Engineer: The starting design is a nanobody against the CRISPR-associated protein Csx16, each chain numbered sequentially rather than by an antibody scheme.

Target: MTIWFVSRHAGAIAWAKARGLPIDRWVTHLDVALIQTGDTVIGTLPVHLAGQVCDCGAGFYFLSLDVPEHWRGQELTTEQMQQVSCSLRRYQITPMHDAPGWPSS

Starting nanobody: QVQLAESGGGLVQPGGSLRLSCSASGGGQDVVLAGWYRQAPGKQRELVASILDEELGWTNYADSVKGRFTISRDNVEKRVYLEMNNLKPEDTAVYYCNAVEPSRDYWGQGTQVTVSS

A model of the two together, with the target as the first chain:
Amino acid sequence: MTIWFVSRHAGAIAWAKARGLPIDRWVTHLDVALIQTGDTVIGTLPVHLAGQVCDCGAGFYFLSLDVPEHWRGQELTTEQMQQVSCSLRRYQITPMHDAPGWPSS
Amino acid sequence: QVQLAESGGGLVQPGGSLRLSCSASGGGQDVVLAGWYRQAPGKQRELVASILDEELGWTNYADSVKGRFTISRDNVEKRVYLEMNNLKPEDTAVYYCNAVEPSRDYWGQGTQVTVSS
């Protein structure tokens, strides 16, 4: 079982390292074909890819970082990254199918 | 408002053990990532251990504490623990807990751990 971190944002990667997330694989773009049941994906994805991750039986955690405006565009120190407000939220994302009207869950 | 409180610090001789506890009041129910950090005088705060999600239970440790320290969670009591064994003088620091939840993260005020003969 693999923990993936997916982000294009260097600040998010620095945050994950500074907070000691137990990441096995770091990617800027996720190839969902590599995701297996029981994997975990942390970071940001287009909603349709997050749905495919969930369909594989993997967990998806959305990372939110509140980087102060005056720090944006800078390479932040470990101390600064530890001070950035953050949250992680697990989502279950399920696409709606083509049936007339929305299918019941 | 959520407040984190660390407890279990104190003075201990080299080779001794302590168990730190971190608890939340005021709404800290859904901790996703918890961590223990420490800061010795004149040094930057460093990660000691982290634990991701209660169901996954995946942990990470600083190299300096691997095999001696264990992070764990109690899902019922909503507590995070750090069991520290075979303590060394270089483990002397203020220890802080951090809890990352769906809406934001929180830091405790710290508990002093002193390892000295």

How does it sit?

Analyst: The structures are models, and every verdict on binding is a prediction, not a measurement. The binder's CDR3 runs along the target strand from C86 to R89, CDR1 rests on target W15, L21, Y61 and L88, and CDR2 reaches target I3, G20, P22, T40 and R90.

Engineer: Take S50R/D53N/R104Y. S50 hydrogen-bonds to the target's G20 backbone, D53 grazes its Y61, and R104 its C86 and S87. Does this mutant bind more tightly or more loosely?

Analyst: Far more loosely, by prediction, with no reliable pose. Arginine may be too long to fit against target G20.

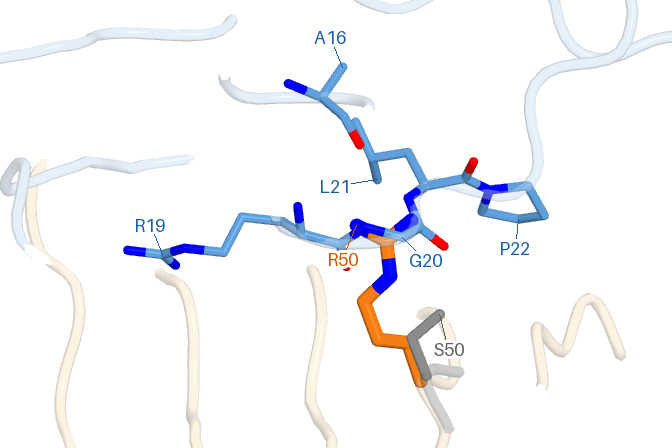
S50R, overlaid on the earlier pose near target R19, G20 and L21, with old side chains gray, new ones orange and target residues blue. The close-ups each come from a single predicted structure, whose polar contacts are dashed; the text counts only contacts that most of the models share.

Engineer: In N98Q/P102E/R104L, N98 hydrogen-bonds to target R19, P102 meets target S87 and R89, and R104 only skims the strand. What happens to recognition?

Analyst: Predicted recognition suffers badly, and the placement is uncertain. Losing proline's rigidity may loosen CDR3.

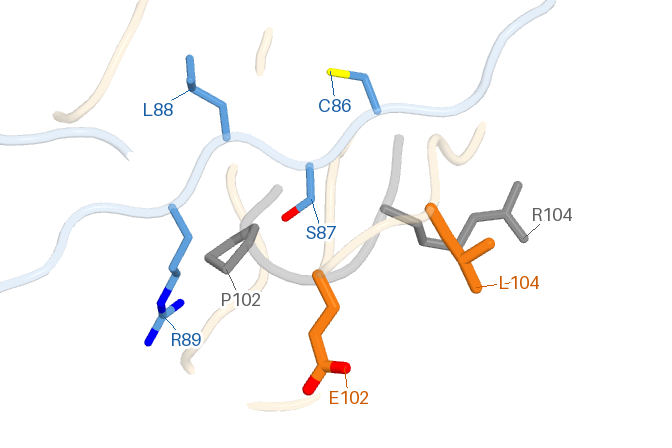
P102E and R104L beside target C86 to R89.

Engineer: Does L56I/E101D/D105V gain or lose affinity? L56 rests on target T40, E101 pairs backbones with target L88, and D105 bonds to target R19 and C86.

Analyst: It loses much of its predicted affinity and has no dependable pose. Valine cannot form D105's salt bridge with R19, a plausible cause.

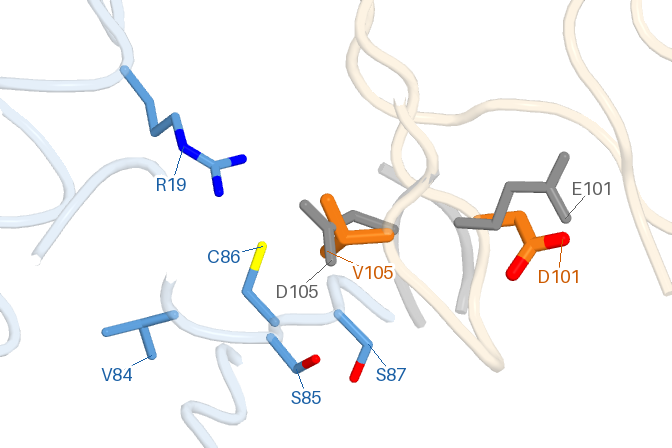
D105V and E101D, overlaid on the earlier pose near target R19, C86 and S87.

Engineer: S103K/R104I/D105N replaces two residues that brush the target strand, plus that same aspartate. Does it help or hurt?

Analyst: It is predicted to hurt greatly, leaving the pose unresolved. Asparagine keeps the size but not the charge, and lysine adds positive charge near target R89.

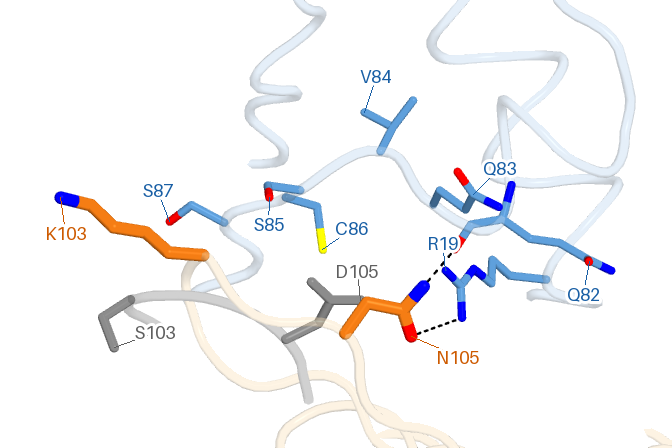
D105N and S103K near target R19, C86 and S87.

Engineer: How does L33N/L52F/R104G change affinity? L33 lies against target W15 and L21, L52 hardly reaches target I42, and R104 skims the strand.

Analyst: It probably raises it greatly, making this mutant the baseline. F52 spreads over target L21, P22, T40, I42 and Y61, apparently filling a largely hydrophobic patch that leucine left open. N33 and binder Y37 hydrogen-bond to the target backbone at R19 and A18 respectively, while G104 adds no contact. No single change can claim the gain.

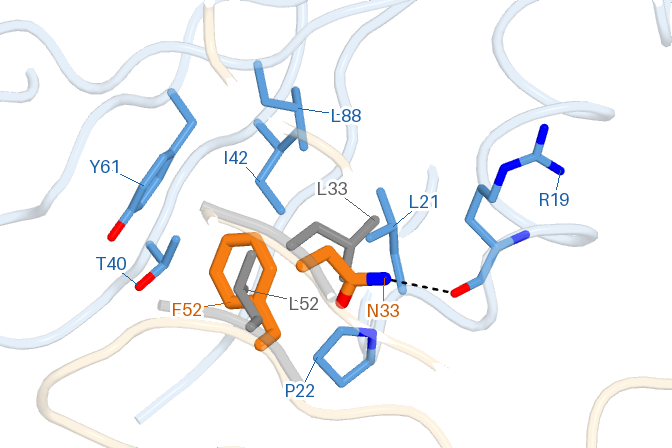
L52F and L33N among target R19, L21, P22, I42 and Y61.

Engineer: In V32Y/P102D/S103E, V32 sits against target Y61 and L88, P102 holds the strand, and S103 grazes target S87. Tighter or looser than the baseline?

Analyst: Much looser in the model. D102 gains a salt bridge with target R89, but Y32 has no lasting contact, perhaps being too large for valine's niche.

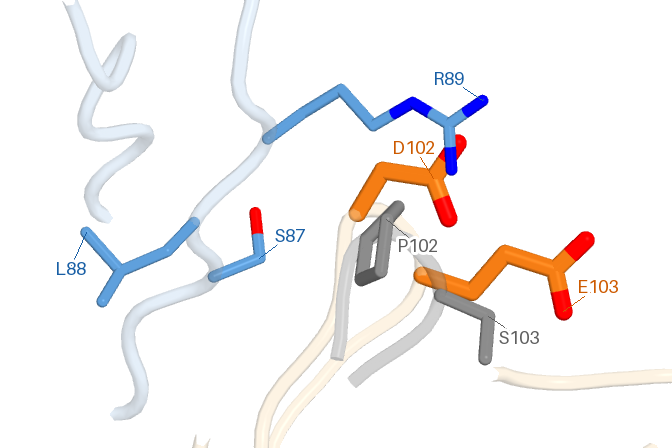
P102D and S103E beside target S87, L88 and R89.

Engineer: How is recognition with S50F/E55P/D105L? S50 bonds to target G20, E55 has no stable partner here, and D105 bonds to target W15, R19 and C86.

Analyst: Computed recognition falls sharply, with no trustworthy pose. The R19 salt bridge is impossible again, and phenylalanine may crowd G20.

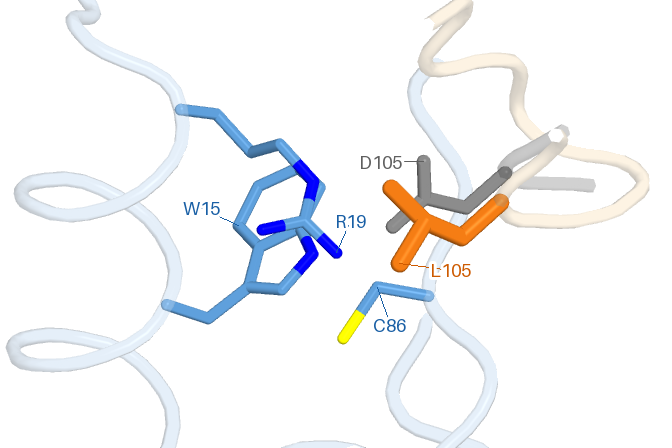
D105L, overlaid on the earlier pose near target W15, R19 and C86.

Engineer: E54S/V100G/D105E alters that aspartate, the uncontacted E54, and V100, which nestles among target W15, R19, S87 and L88. Is affinity gained or lost?

Analyst: A large loss is predicted, without a credible pose. Glycine removes the packing side chain, and glutamate, though still acidic, may be too long.

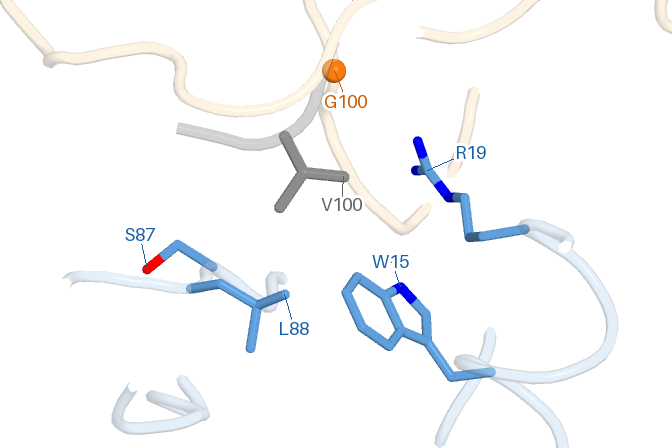
V100G among target W15, R19, S87 and L88.

Engineer: Does N33Y/P102I/S103N help or hurt? N33 contacts target R19 and L21, P102 target S87 and R89, and S103 just brushes S87.

Analyst: It hurts predicted binding severely. The new residues keep those contacts, but binder Y37 and S50 lose their hydrogen bonds to the target's A18 and G20 backbone. The bulky Y33 may push them away.

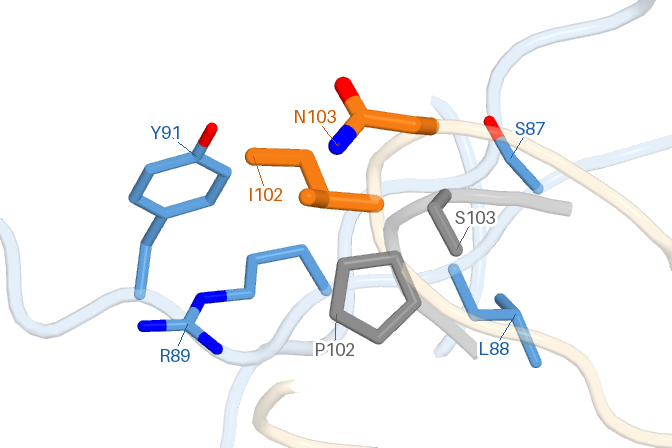
P102I and S103N beside target S87, L88 and R89.

Engineer: In G28L/W58R/S103Y, G28 has no steady partner, W58 covers target M1, I3 and P22, and S103 grazes S87. How does affinity respond?

Analyst: It probably rises, and this becomes the baseline. R58 still lies on target I3 and P22, adding a hydrogen bond to M1's backbone and a salt bridge with D24. Arginine's long stem and charged tip seem suited to a greasy patch bordered by an acid. Y103 stacks against and hydrogen-bonds to target R89, while L28 finds no partner.

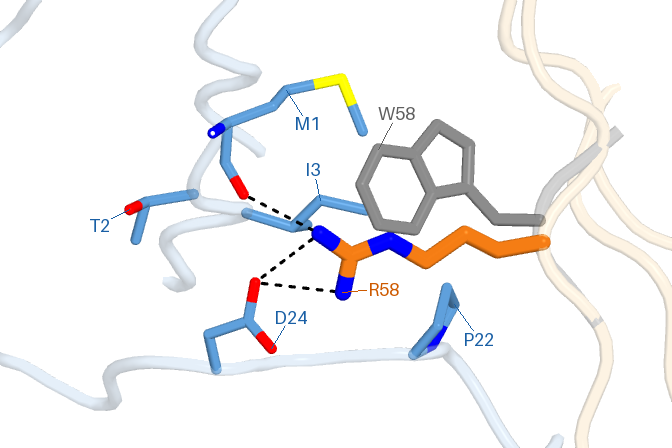
W58R near target M1, I3, P22 and D24.

Engineer: R58N/E101N/P102V replaces that arginine and the two residues bonded to the target backbone at L88 and S87. Tighter or looser?

Analyst: Looser, the prediction says. The strand bonds survive, but N58 reaches only target P22, so losing the D24 salt bridge may contribute. Binder N33 and Y37 also lose hydrogen bonds.

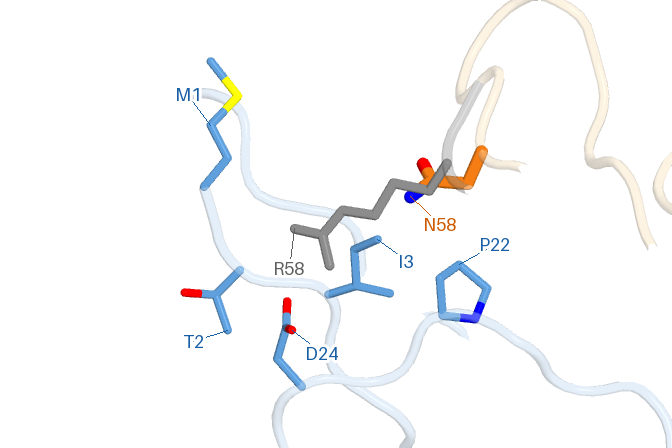
R58N near target M1, I3, P22 and D24.

Engineer: What does S50V/L56V/E101D do to recognition? S50 bonds to target G20, L56 now touches target M1, and E101 pairs with target L88.

Analyst: Predicted recognition improves, so the baseline takes all three changes. V50 gives up the hydrogen bond but stays against G20, V56 settles onto I3 and T40, and D101 keeps the pairing. Binder Y37 gains a hydrogen bond to target R19's backbone. Compact side chains may allow a closer fit.

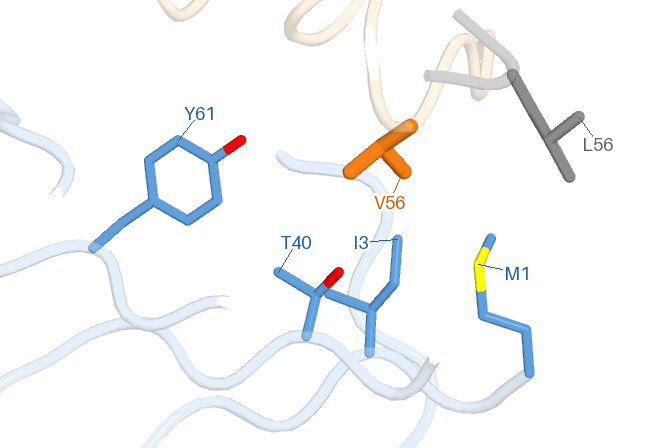
L56V near target M1, I3, T40 and Y61.

Engineer: In N98D/D101N/G104A, N98 now barely reaches target R19, D101 pairs with target L88, and G104 skims the strand. Does affinity go up or down?

Analyst: Down, as modelled. D98 forms a salt bridge with R19, and the other two keep their contacts, but binder N33 and Y37 lose hydrogen bonds to target R19 and A18. The new charge pair may come at their expense.

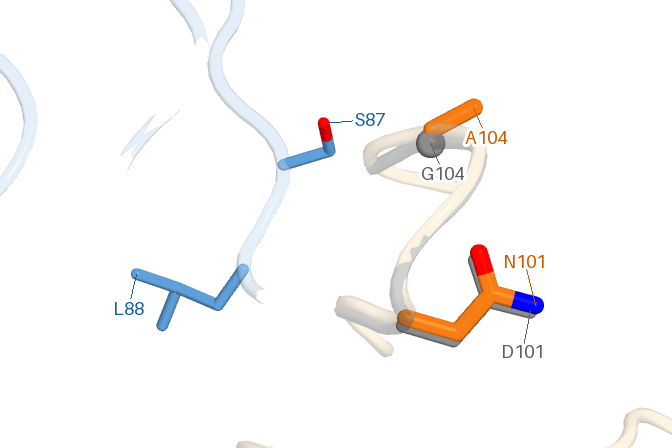
D101N and G104A beside target S87 and L88.

Engineer: Does E55Q/V56F/D101L help or hurt? E55 has a salt bridge with target R90, V56 rests on target I3 and T40, and D101 pairs with L88.

Analyst: The prediction is that it hurts. Q55 and F56 make no lasting contact, and L101 loses the backbone pairing. Glutamine lacks the charge for R90, and phenylalanine may not fit valine's space.

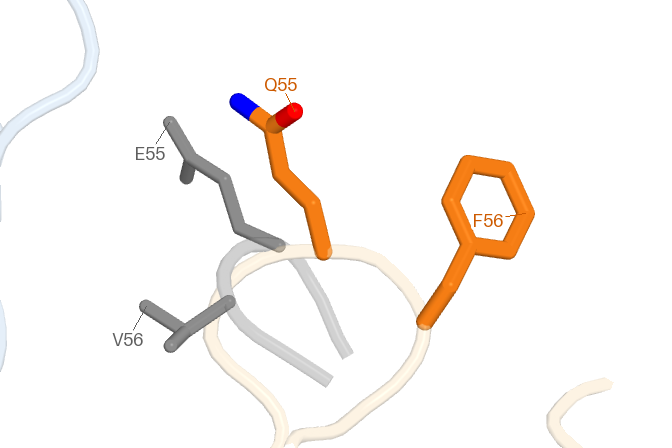
V56F and E55Q, with the old binder overlaid on the new pose and no target residue near enough to draw.

Engineer: How does N98D/P102D/Y103D affect affinity? N98 grazes target R19, P102 meets target S87 and R89, and Y103 hydrogen-bonds to R89.

Analyst: It probably lowers it drastically, and no convincing pose emerges. Despite the nearby target arginines, added acids may not compensate for losing the proline and tyrosine.

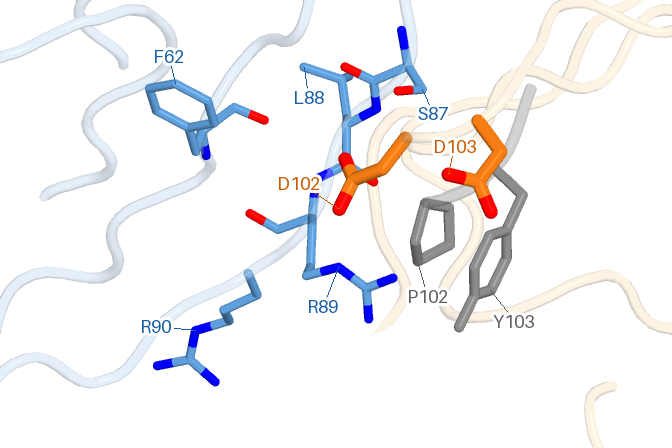
P102D and Y103D, overlaid on the earlier pose near target S87 to R90.

Engineer: R58V/N98E/P102Y replaces the partner of target D24, a residue grazing target R19, and the proline against target R89. Tighter or looser?

Analyst: Far looser by prediction, with the placement in doubt. Valine cannot pair with D24, and tyrosine may distort CDR3.

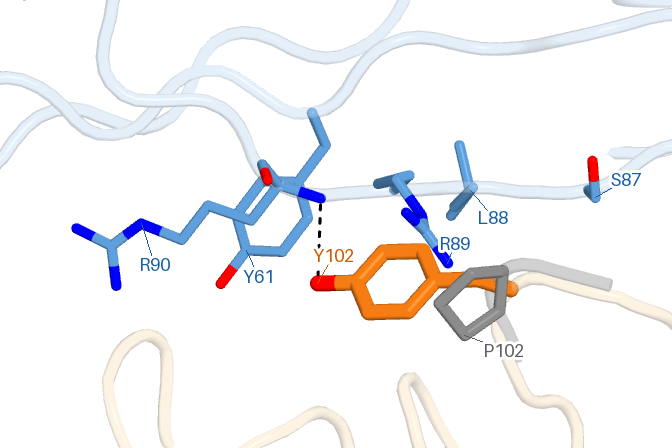
P102Y near target Y61, S87, L88 and R89.

Engineer: And recognition with D53L/E55A/V100S? D53 hydrogen-bonds to target Y61, E55 pairs with target R90, and V100 packs against target W15, S87 and L88.

Analyst: It is expected to suffer heavily, with no settled pose. The changes remove two polar anchors and a hydrophobic one, any of which could matter.

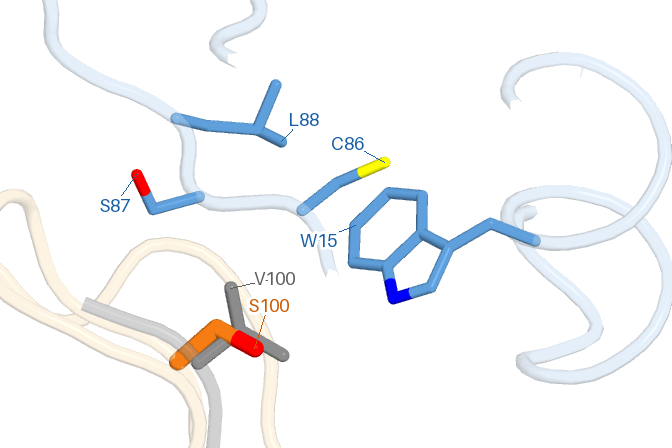
V100S among target W15, S87 and L88.

Engineer: Which design comes out best overall?

Analyst: The baseline carrying G28L/L33N/S50V/L52F/L56V/W58R/E101D/S103Y/R104G. Its interface is confidently modelled, and it is predicted to bind far better than the start.

Final nanobody: QVQLAESGGGLVQPGGSLRLSCSASGGLQDVVNAGWYRQAPGKQRELVAVIFDEEVGRTNYADSVKGRFTISRDNVEKRVYLEMNNLKPEDTAVYYCNAVDPYGDYWGQGTQVTVSS

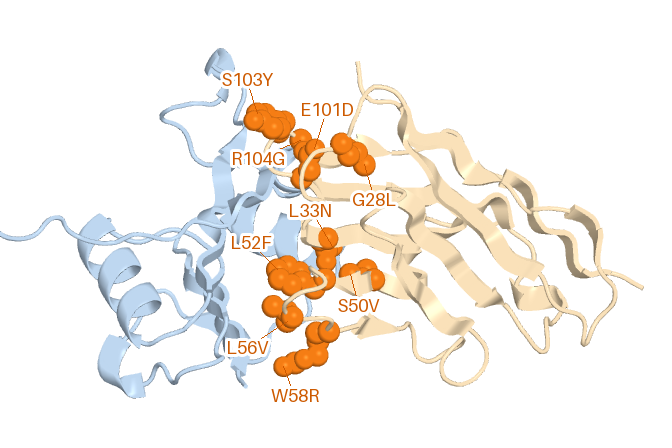
The final complex, with the target pale blue, the binder pale orange and side chains differing from the start as orange spheres.

Engineer: What does this target want from a binder?

Analyst: Since changes always come in threes, preferences at single positions are inferences. The predictions favor an aromatic F52 on the target's L21, P22, I42 and Y61 patch, with compact valines at binder positions 32, 50, 56 and 100. They favor N33 and Y37 bonding to the target backbone at A18 and R19, and D101 and P102 holding the strand at S87 and L88. Around these, binder R58 pairs with target D24, E55 with R90 and D105 with R19, while D53 bonds to Y61 and Y103 to R89.

They disfavor bulk at binder positions 32, 33, 50 and 56, shrinking V100, and replacing N98, P102 or D105. An extra salt bridge is no guarantee of better predicted binding, especially when existing packing or backbone hydrogen bonds are lost.